Interviewer: The target is an Ead/Ea22-like family protein from Emdodecavirus: MYSVDERTELLEIIVNQHKDAYGFKPRGEAYVRLTKLSLIELRKEAEYLQAAVERAISDDEEREARAVAKFEQLVAETIELGAGNRETAIRWIIQGEGEDDLEFLEYKFGIPYGYLKKAA

The starting design is this 64-residue minibinder: MRRRRRYYNLEELRRELVKRVGGDRHYVDVIDEVLQMIRDSADDYDYEYDVDNVYAYVQHLAGQ

The predicted pose of the binder on its target:
Amino acid sequence: MYSVDERTELLEIIVNQHKDAYGFKPRGEAYVRLTKLSLIELRKEAEYLQAAVERAISDDEEREARAVAKFEQLVAETIELGAGNRETAIRWIIQGEGEDDLEFLEYKFGIPYGYLKKAA
Amino acid sequence: MRRRRRYYNLEELRRELVKRVGGDRHYVDVIDEVLQMIRDSADDYDYEYDVDNVYAYVQHLAGQ
Repeated sequence: MYSVDERTELLEIIVNQHKDAYGFKPRGEAYVRLTKLSLIELRKEAEYLQAAVERAISDDEEREARAVAKFEQLVAETIELGAGNRETAIRWIIQGEGEDDLEFLEYKFGIPYGYLKKAA
Repeated sequence: MRRRRRYYNLEELRRELVKRVGGDRHYVDVIDEVLQMIRDSADDYDYEYDVDNVYAYVQHLAGQ
């Protein structure tokens, strides 16, 4: 029989939660403080961080939705300017950016991965 | 879902964070500790840093 140290598992989860919630791992004194927490305190920290991860995901989804709405407004305006339809308008927008890397353009506009490829 | 990369300028990030805390010295010290963690996180260089998320962590760390 072998047992897995719950403290070690919780610390690994917490480190990954920090990365998912905030974009970086805890280091230095912040990490040392985590290693000194009781098992009960670590469980509470993991619960807190899971909520932070869910909030970060929700905030990203909201930001992405606003970026998509802004992009669709640009498409509609481009149609009005003479593109005449969605496919042409998107082509004009891409050409106007001077960039042929669609994934980079999706990043620049803040819209979902594959959005320009799918829409084009 | 991978978070979008917003990792552009740590000086700009610091300026915005300091503004949000009104220059409170305790919070500024925490901000600088957090920014050092970001600089030291080589394996996170392609990860997106959102000022709102970083600020939430600053508040969490400062409240302990």

How does it sit on the target?

Designer: It has no placement we can trust. Every structure and binding outcome here is computed by a model, with nothing measured.

Interviewer: Trial 1 makes four mutations in the binder: I38M in helix 2, H60L in helix 3, and Y47Q and Q64Y in loops. None of the old residues has a known partner. What happens to predicted binding?

Designer: It becomes less favourable. The variant has no reliable placement either, so contacts can't explain why. The starting design remains the running best.

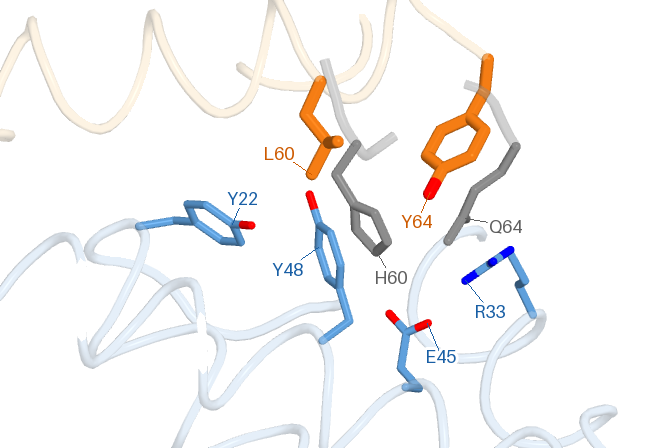
H60L and Q64Y are shown with target Y22, R33, E45 and Y48, with old side chains gray, new ones orange and target residues blue. Here and below, any dashes link polar atoms that lie close in one sampled model; the text follows the consensus of the predictions, so the two can differ.

Interviewer: Trial 2 changes that unplaced histidine alone, with H60R. Which is predicted to bind more tightly, the variant or the running best?

Designer: The variant, so H60R is carried forward. The arginine forms a salt bridge with target E45 and rests against target Y48. Its long, positively charged side chain probably suits a site with an acid next to an aromatic ring.

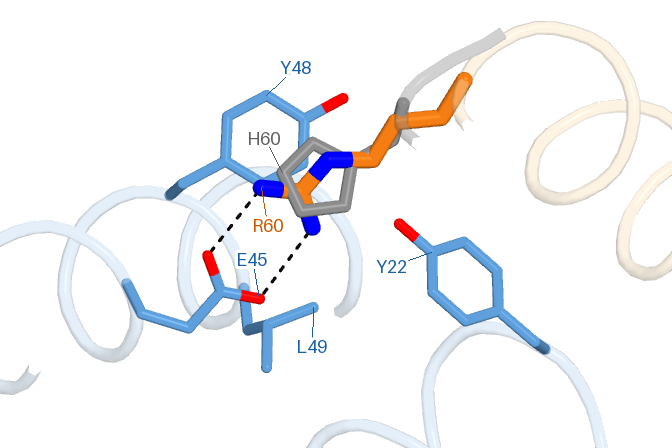
H60R is shown with target Y22, E45, Y48 and L49.

Interviewer: Trial 3 combines R2L, I38M, D46Q and R60V. In the binder, R2 grazes target D60, I38 lies against target F24, D46 pairs with target K19, and R60 has its new contacts. Would these mutations impair recognition?

Designer: Yes, that is the prediction. L2 has no lasting partner, M38 still meets F24, and Q46 hydrogen-bonds to target K19 and the G23 backbone. V60 only brushes target Y22 and Y48. Losing the bridge to target E45 may matter, but the mutations can't be judged separately.

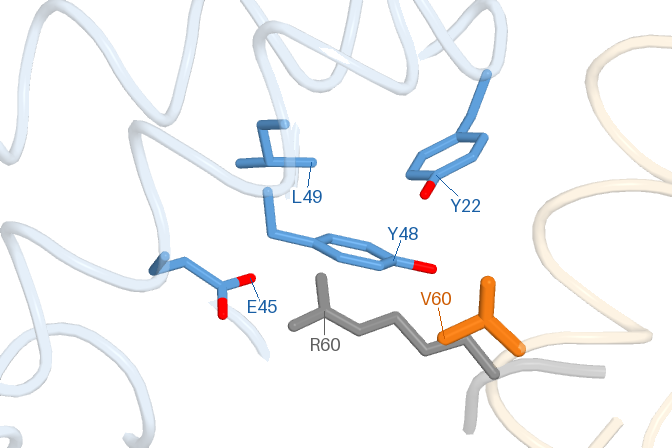
R60V is shown with target Y22, E45, Y48 and L49.

Interviewer: Trial 4 is V34M in helix 2, where the valine touches target F24. How does the computed binding respond?

Designer: It weakens. Methionine still touches F24, but the binder moves: its M37 and S41 engage the target loop around R27, while its A56 leaves target Y22. The longer side chain may disturb how the helices sit.

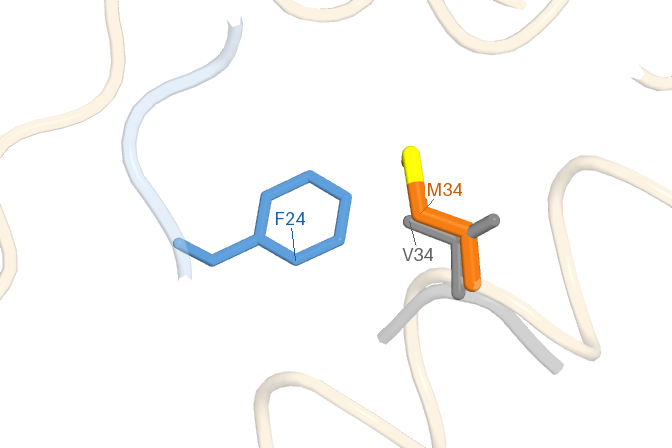
V34M is shown with target F24.

Interviewer: Trial 5 is Y57Q. This helix 3 tyrosine nestles against target H18, Y22 and F24. Which design does the model favour?

Designer: The running best, by a wide margin. The variant has no dependable placement at all. I infer that the tyrosine ring anchors the binder in this aromatic cluster, and a flexible, polar glutamine can't substitute.

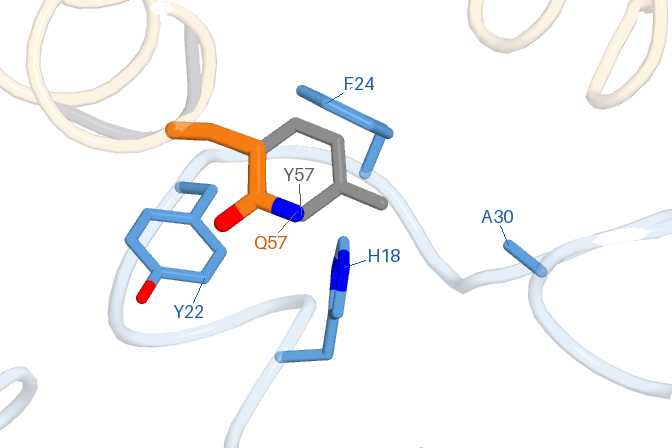
Y57Q is shown in an overlay with target H18, Y22, F24 and A30.

Interviewer: Trial 6 is N53R, also in helix 3. The asparagine contacts target A21 and Y22. Is recognition expected to suffer?

Designer: No, it is predicted to improve, and N53R is kept. Arginine retains those contacts, hydrogen-bonds to the target D20 backbone and forms a salt bridge with target D60. The binder resettles, with its V54 and R60 hydrogen-bonding to target Y22, though its D50 loses target R63. Reach and positive charge probably account for the gain.

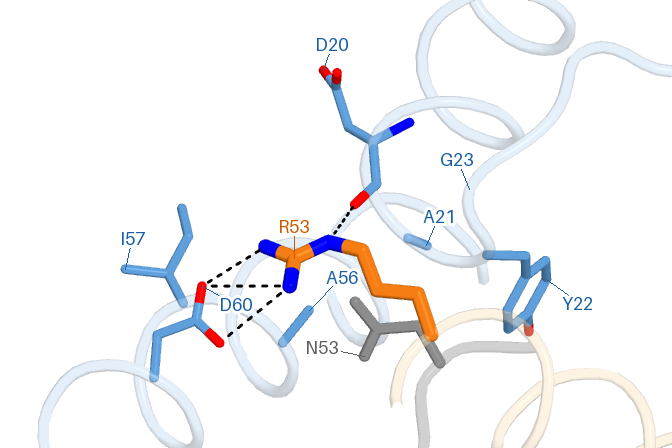
N53R is shown with target D20, A21, Y22 and D60.

Interviewer: Trial 7 is V54W, next door. The valine shares a backbone-to-backbone hydrogen bond with target Y22. What happens to predicted affinity?

Designer: It drops sharply. Tryptophan bonds to the Y22 backbone and lies against target Y22 and F24, but the binder is displaced. Its R6 loses target D60, and its S41 loses a contact with target R27. The ring is probably too bulky for so close an approach.

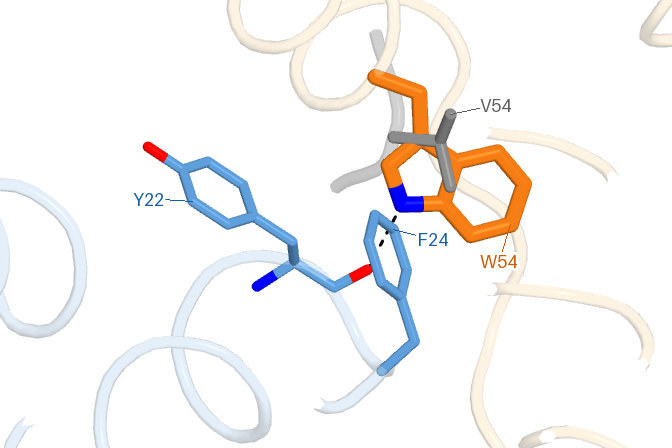
V54W is shown with target Y22 and F24.

Interviewer: Trial 8 is R60P. The arginine now touches target Y22 and Y48, hydrogen-bonds to the former and pairs with target E45. Which is modelled as the tighter binder?

Designer: The running best. Proline merely grazes Y48, the binder shifts, and its V54 loses the backbone bond to Y22. Proline lacks arginine's charge and reach, and it may also distort helix 3.

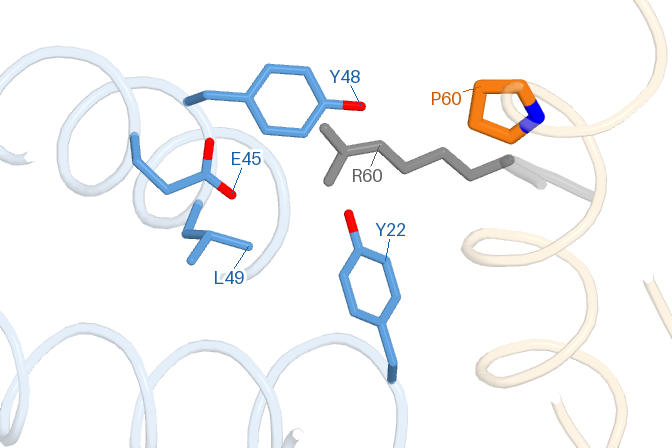
R60P is shown with target Y22, E45, Y48 and L49.

Interviewer: Trial 9 is M37E in helix 2, where methionine only skims target F24. Would that harm recognition?

Designer: No, predicted recognition improves, and M37E joins the running best. Glutamate lies against F24 and forms a salt bridge with target R33. Binder M1 also gains target F71, while binder V34 leaves F24. The site seems to suit a short carbon stem ending in a negative charge.

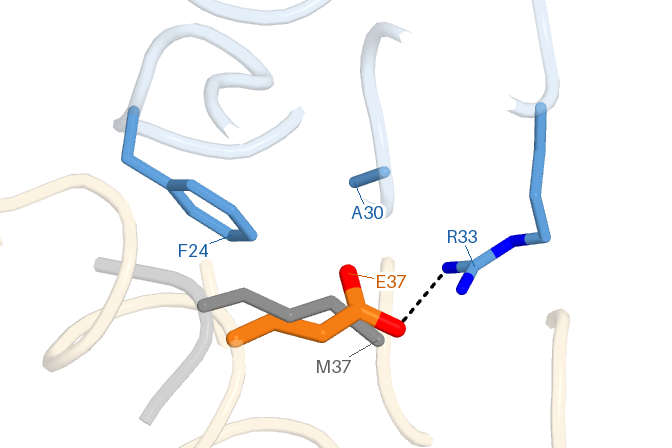
M37E is shown with target F24, A30 and R33.

Interviewer: Trial 10 is V34W, with the valine now lacking a regular partner. Does computed binding become more or less favourable?

Designer: Less. Tryptophan reaches target F24, but binder S41, R53 and R60 lose hydrogen bonds to target R27, D20 and Y22, respectively. As with methionine, extra bulk here seems to cost more elsewhere than it gains.

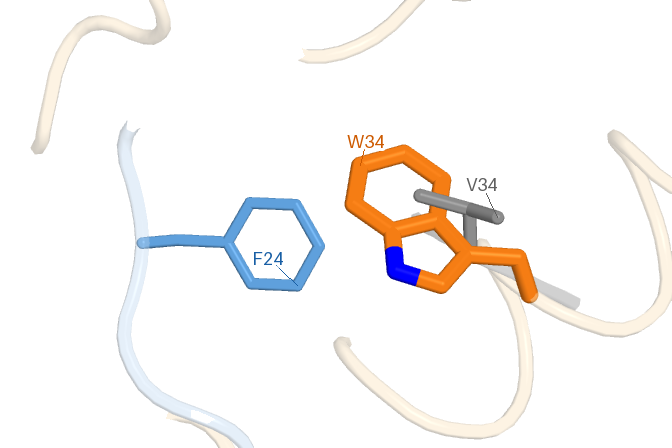
V34W is shown with target F24.

Interviewer: Trial 11 is M1R, at the tip of the binder's N-terminal tail. The methionine rests on target F71, L74 and F109. Which design comes out ahead?

Designer: Neither; their predicted binding is about equal, so M1 stays. Arginine only brushes target K70. Giving up the hydrophobic patch costs little, which suggests that this tail contact contributes little.

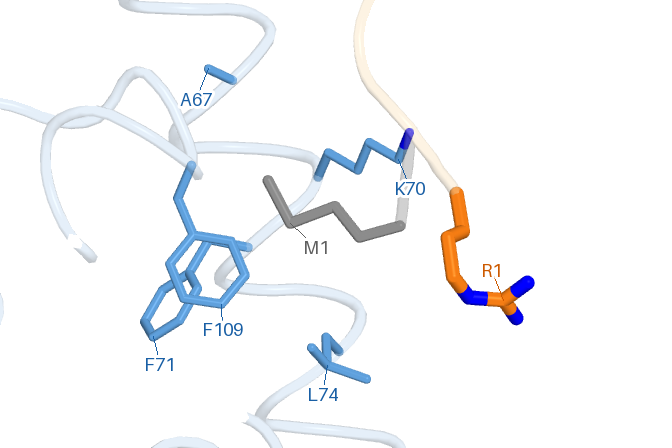
M1R is shown with target K70, F71, L74 and F109.

Interviewer: Trial 12 combines M1S, E37W, S41W and D52Q. Binder M1 has that patch, E37 meets target F24 and R33, S41 hydrogen-bonds with target R27, and D52 pairs with target R63. Is recognition impaired?

Designer: Yes, according to the model, and the binder shifts. S1 has no stable partner. W37 lies against target A30 and R33, W41 against target R27 and G28, and Q52 hydrogen-bonds to target D59 and R63. Replacing salt bridges with neutral contacts may hurt, though no single mutation can be blamed.

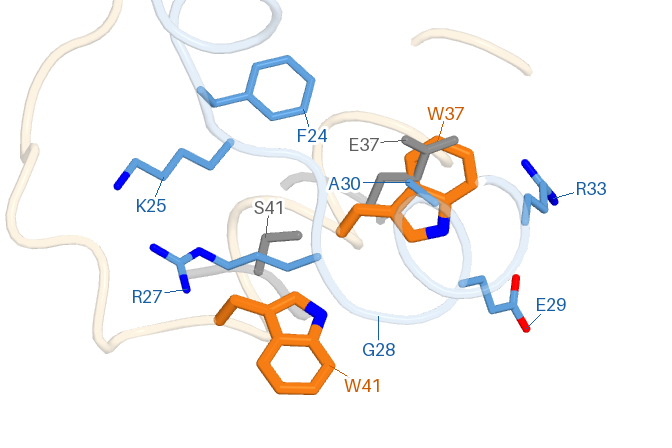
S41W and E37W are shown with target F24, R27, G28, A30 and R33.

Interviewer: Trial 13 makes R3M, R6M, D43H and R60H. In the binder's loops, R3 lies by target K108, R6 pairs with target D60 near R63, and D43 pairs with target R27. Binder R60 still holds target Y22, E45 and Y48. How does predicted affinity change?

Designer: It falls a long way. M3 stays by K108, but M6 and H43 have no lasting contacts. H60 keeps the tyrosines, with just a hydrogen bond to E45. Binder R5 takes over target D60, while binder E37 loses its bridge to target R33. The combined loss of charge pairing is a plausible cause.

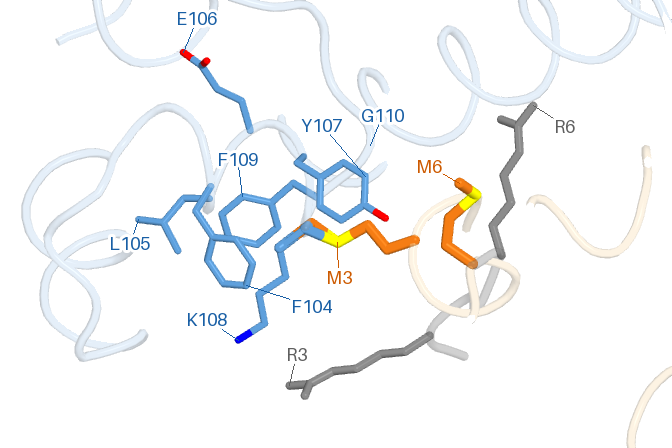
R3M and R6M are shown in an overlay with target Y107, K108 and F109.

Interviewer: Trial 14 makes R5N, I38V, S41A and D46Y. Binder R5 has no regular partner, I38 touches target F24, S41 hydrogen-bonds with target R27, and D46 pairs with target K19 and R27. Which is predicted to bind more tightly?

Designer: The variant, and all four mutations are carried forward. N5 grazes target Y107, V38 keeps F24, A41 lightly touches target F24, K25 and R27, and Y46 has no stable contact. With polar bonds lost, the contacts don't explain the gain, and no one mutation can take the credit.

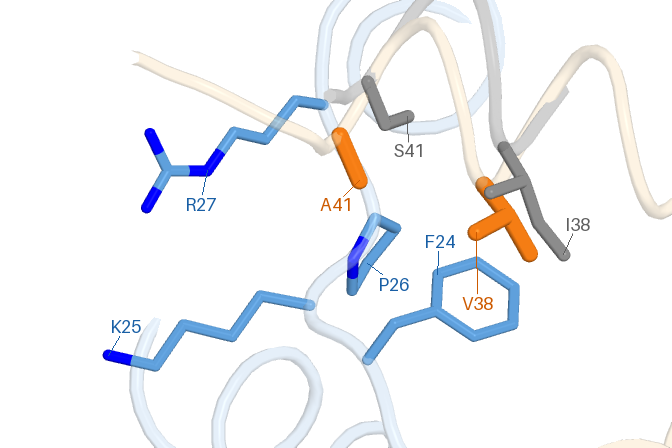
S41A and I38V are shown with target F24, K25, P26 and R27.

Interviewer: Trial 15 combines R3L, R6Y, D52S and R53Y. Binder R3 touches target F109, R6 and R53 pair with target D60, and D52 pairs with target R63. R53 also runs along target D20 to G23. Would recognition suffer?

Designer: Yes, severely, in the prediction. L3 and S52 lack steady partners, and Y6 lies against target Y107. Y53 touches target Y22, G23 and A56 and hydrogen-bonds to target D60. The binder moves, and its V54 and R60 lose contacts with Y22. Lost salt bridges may contribute, but the mutations aren't separated.

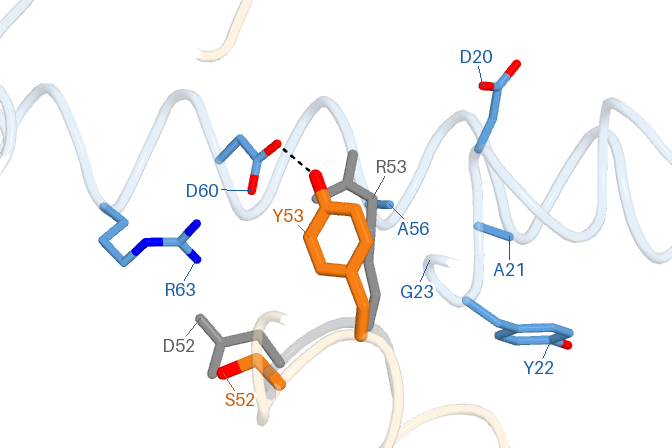
R53Y and D52S are shown with target D20, Y22, G23, A56, D60 and R63.

Interviewer: Trial 16 is R53N alone, restoring the original residue where arginine spans target D20 to G23 and reaches target D60. What happens to computed binding?

Designer: It becomes much less favourable. Asparagine keeps target A21 and Y22, but loses the backbone bond and the salt bridge. Binder E37 and R60 also lose contact with target F24 and Y22, respectively. This isolates position 53 and supports the need for a long, positive side chain.

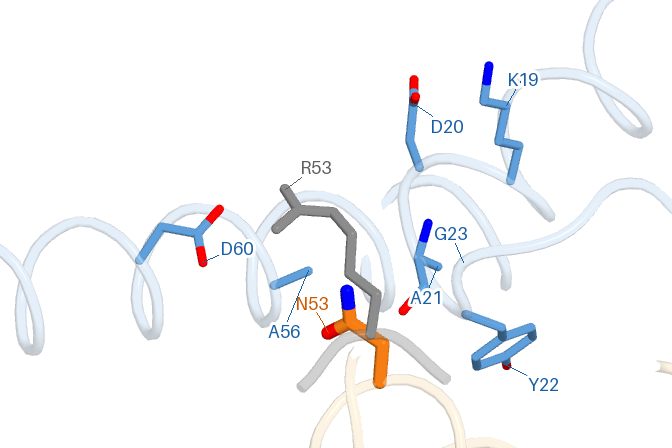
R53N is shown with target D20, A21, Y22, G23 and D60.

Interviewer: Trial 17 is D40E in helix 2, where aspartate just brushes target R27. Which design has the higher predicted affinity?

Designer: They look equivalent, so D40 stays. Glutamate sits near the like charge of target E29, and binder D43 loses its bridge to R27. This edge of the interface appears tolerant.

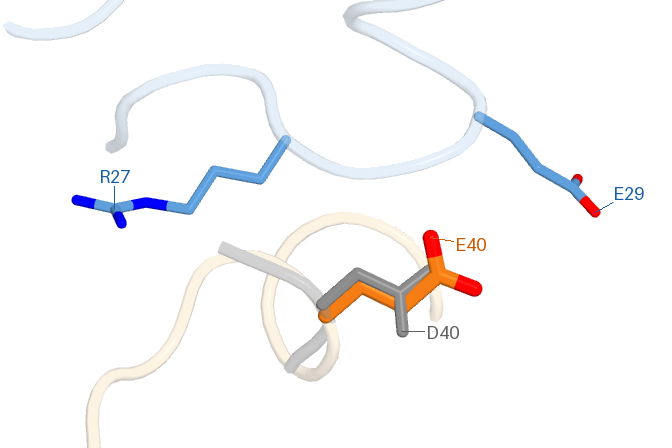
D40E is shown with target R27 and E29.

Interviewer: Trial 18 is R3D, reversing the charge of a tail residue that touches target F109. Is recognition impaired?

Designer: No, it is predicted to hold steady, and the running best is unchanged. D3 makes a backbone-to-backbone hydrogen bond with target K108, while binder D43 again loses target R27. The side chain at position 3 probably matters little.

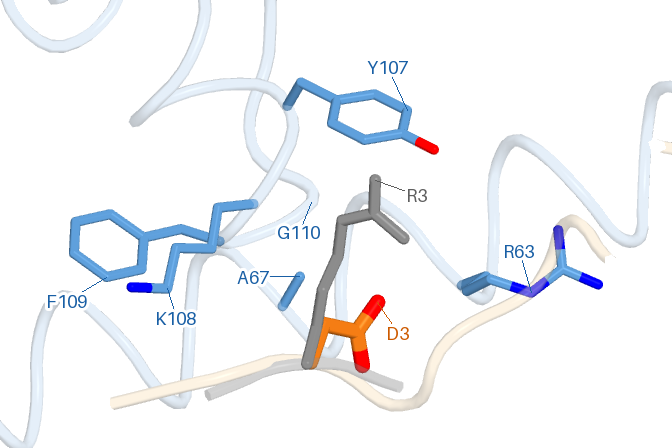
R3D is shown with target Y107, K108 and F109.

Interviewer: Trial 19 tries Y57Q on the present running best, where the tyrosine still meets target H18, Y22 and F24. How is predicted binding affected?

Designer: It falls steeply, and the variant again can't be placed reliably. The contacts gained since trial 5 apparently can't make up for that ring.

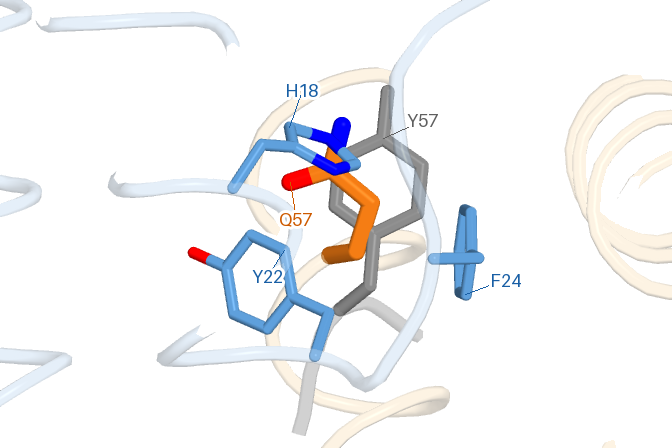
Y57Q is shown with target H18, Y22 and F24.

Interviewer: Which design is best overall?

Designer: The one from trial 14, carrying R5N, M37E, I38V, S41A, D46Y, N53R and H60R. Its modelled interface is confident, and it is predicted to bind far better than the start. Its sequence is: MRRRNRYYNLEELRRELVKRVGGDRHYVDVIDEVLQEVRDAADDYYYEYDVDRVYAYVQRLAGQ

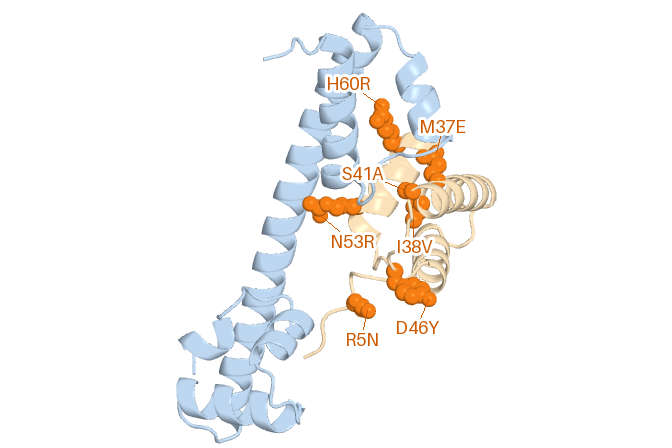
The final complex has the target in pale blue, the binder in pale orange and side chains that differ from the start as orange spheres.

Interviewer: What does this target want from a binder?

Designer: The predictions favour an aromatic anchor surrounded by matched charges. Helix 3 carries the interface, with Y57 against target H18, Y22 and F24. Arginine at binder position 53 reaches target D60 and the D20 backbone, and arginine at position 60 joins target E45, Y22 and Y48. From helix 2, glutamate at position 37 covers target F24 and pairs with target R33.

The predictions disfavour replacing the anchor with glutamine, shortening either arginine, or enlarging the valines at binder positions 34 and 54. Binder R6 and D52 also form salt bridges, but are never tested alone. Positions 1, 3 and 40 tolerate the changes tried, so the priority is a close fit around target Y22 and F24.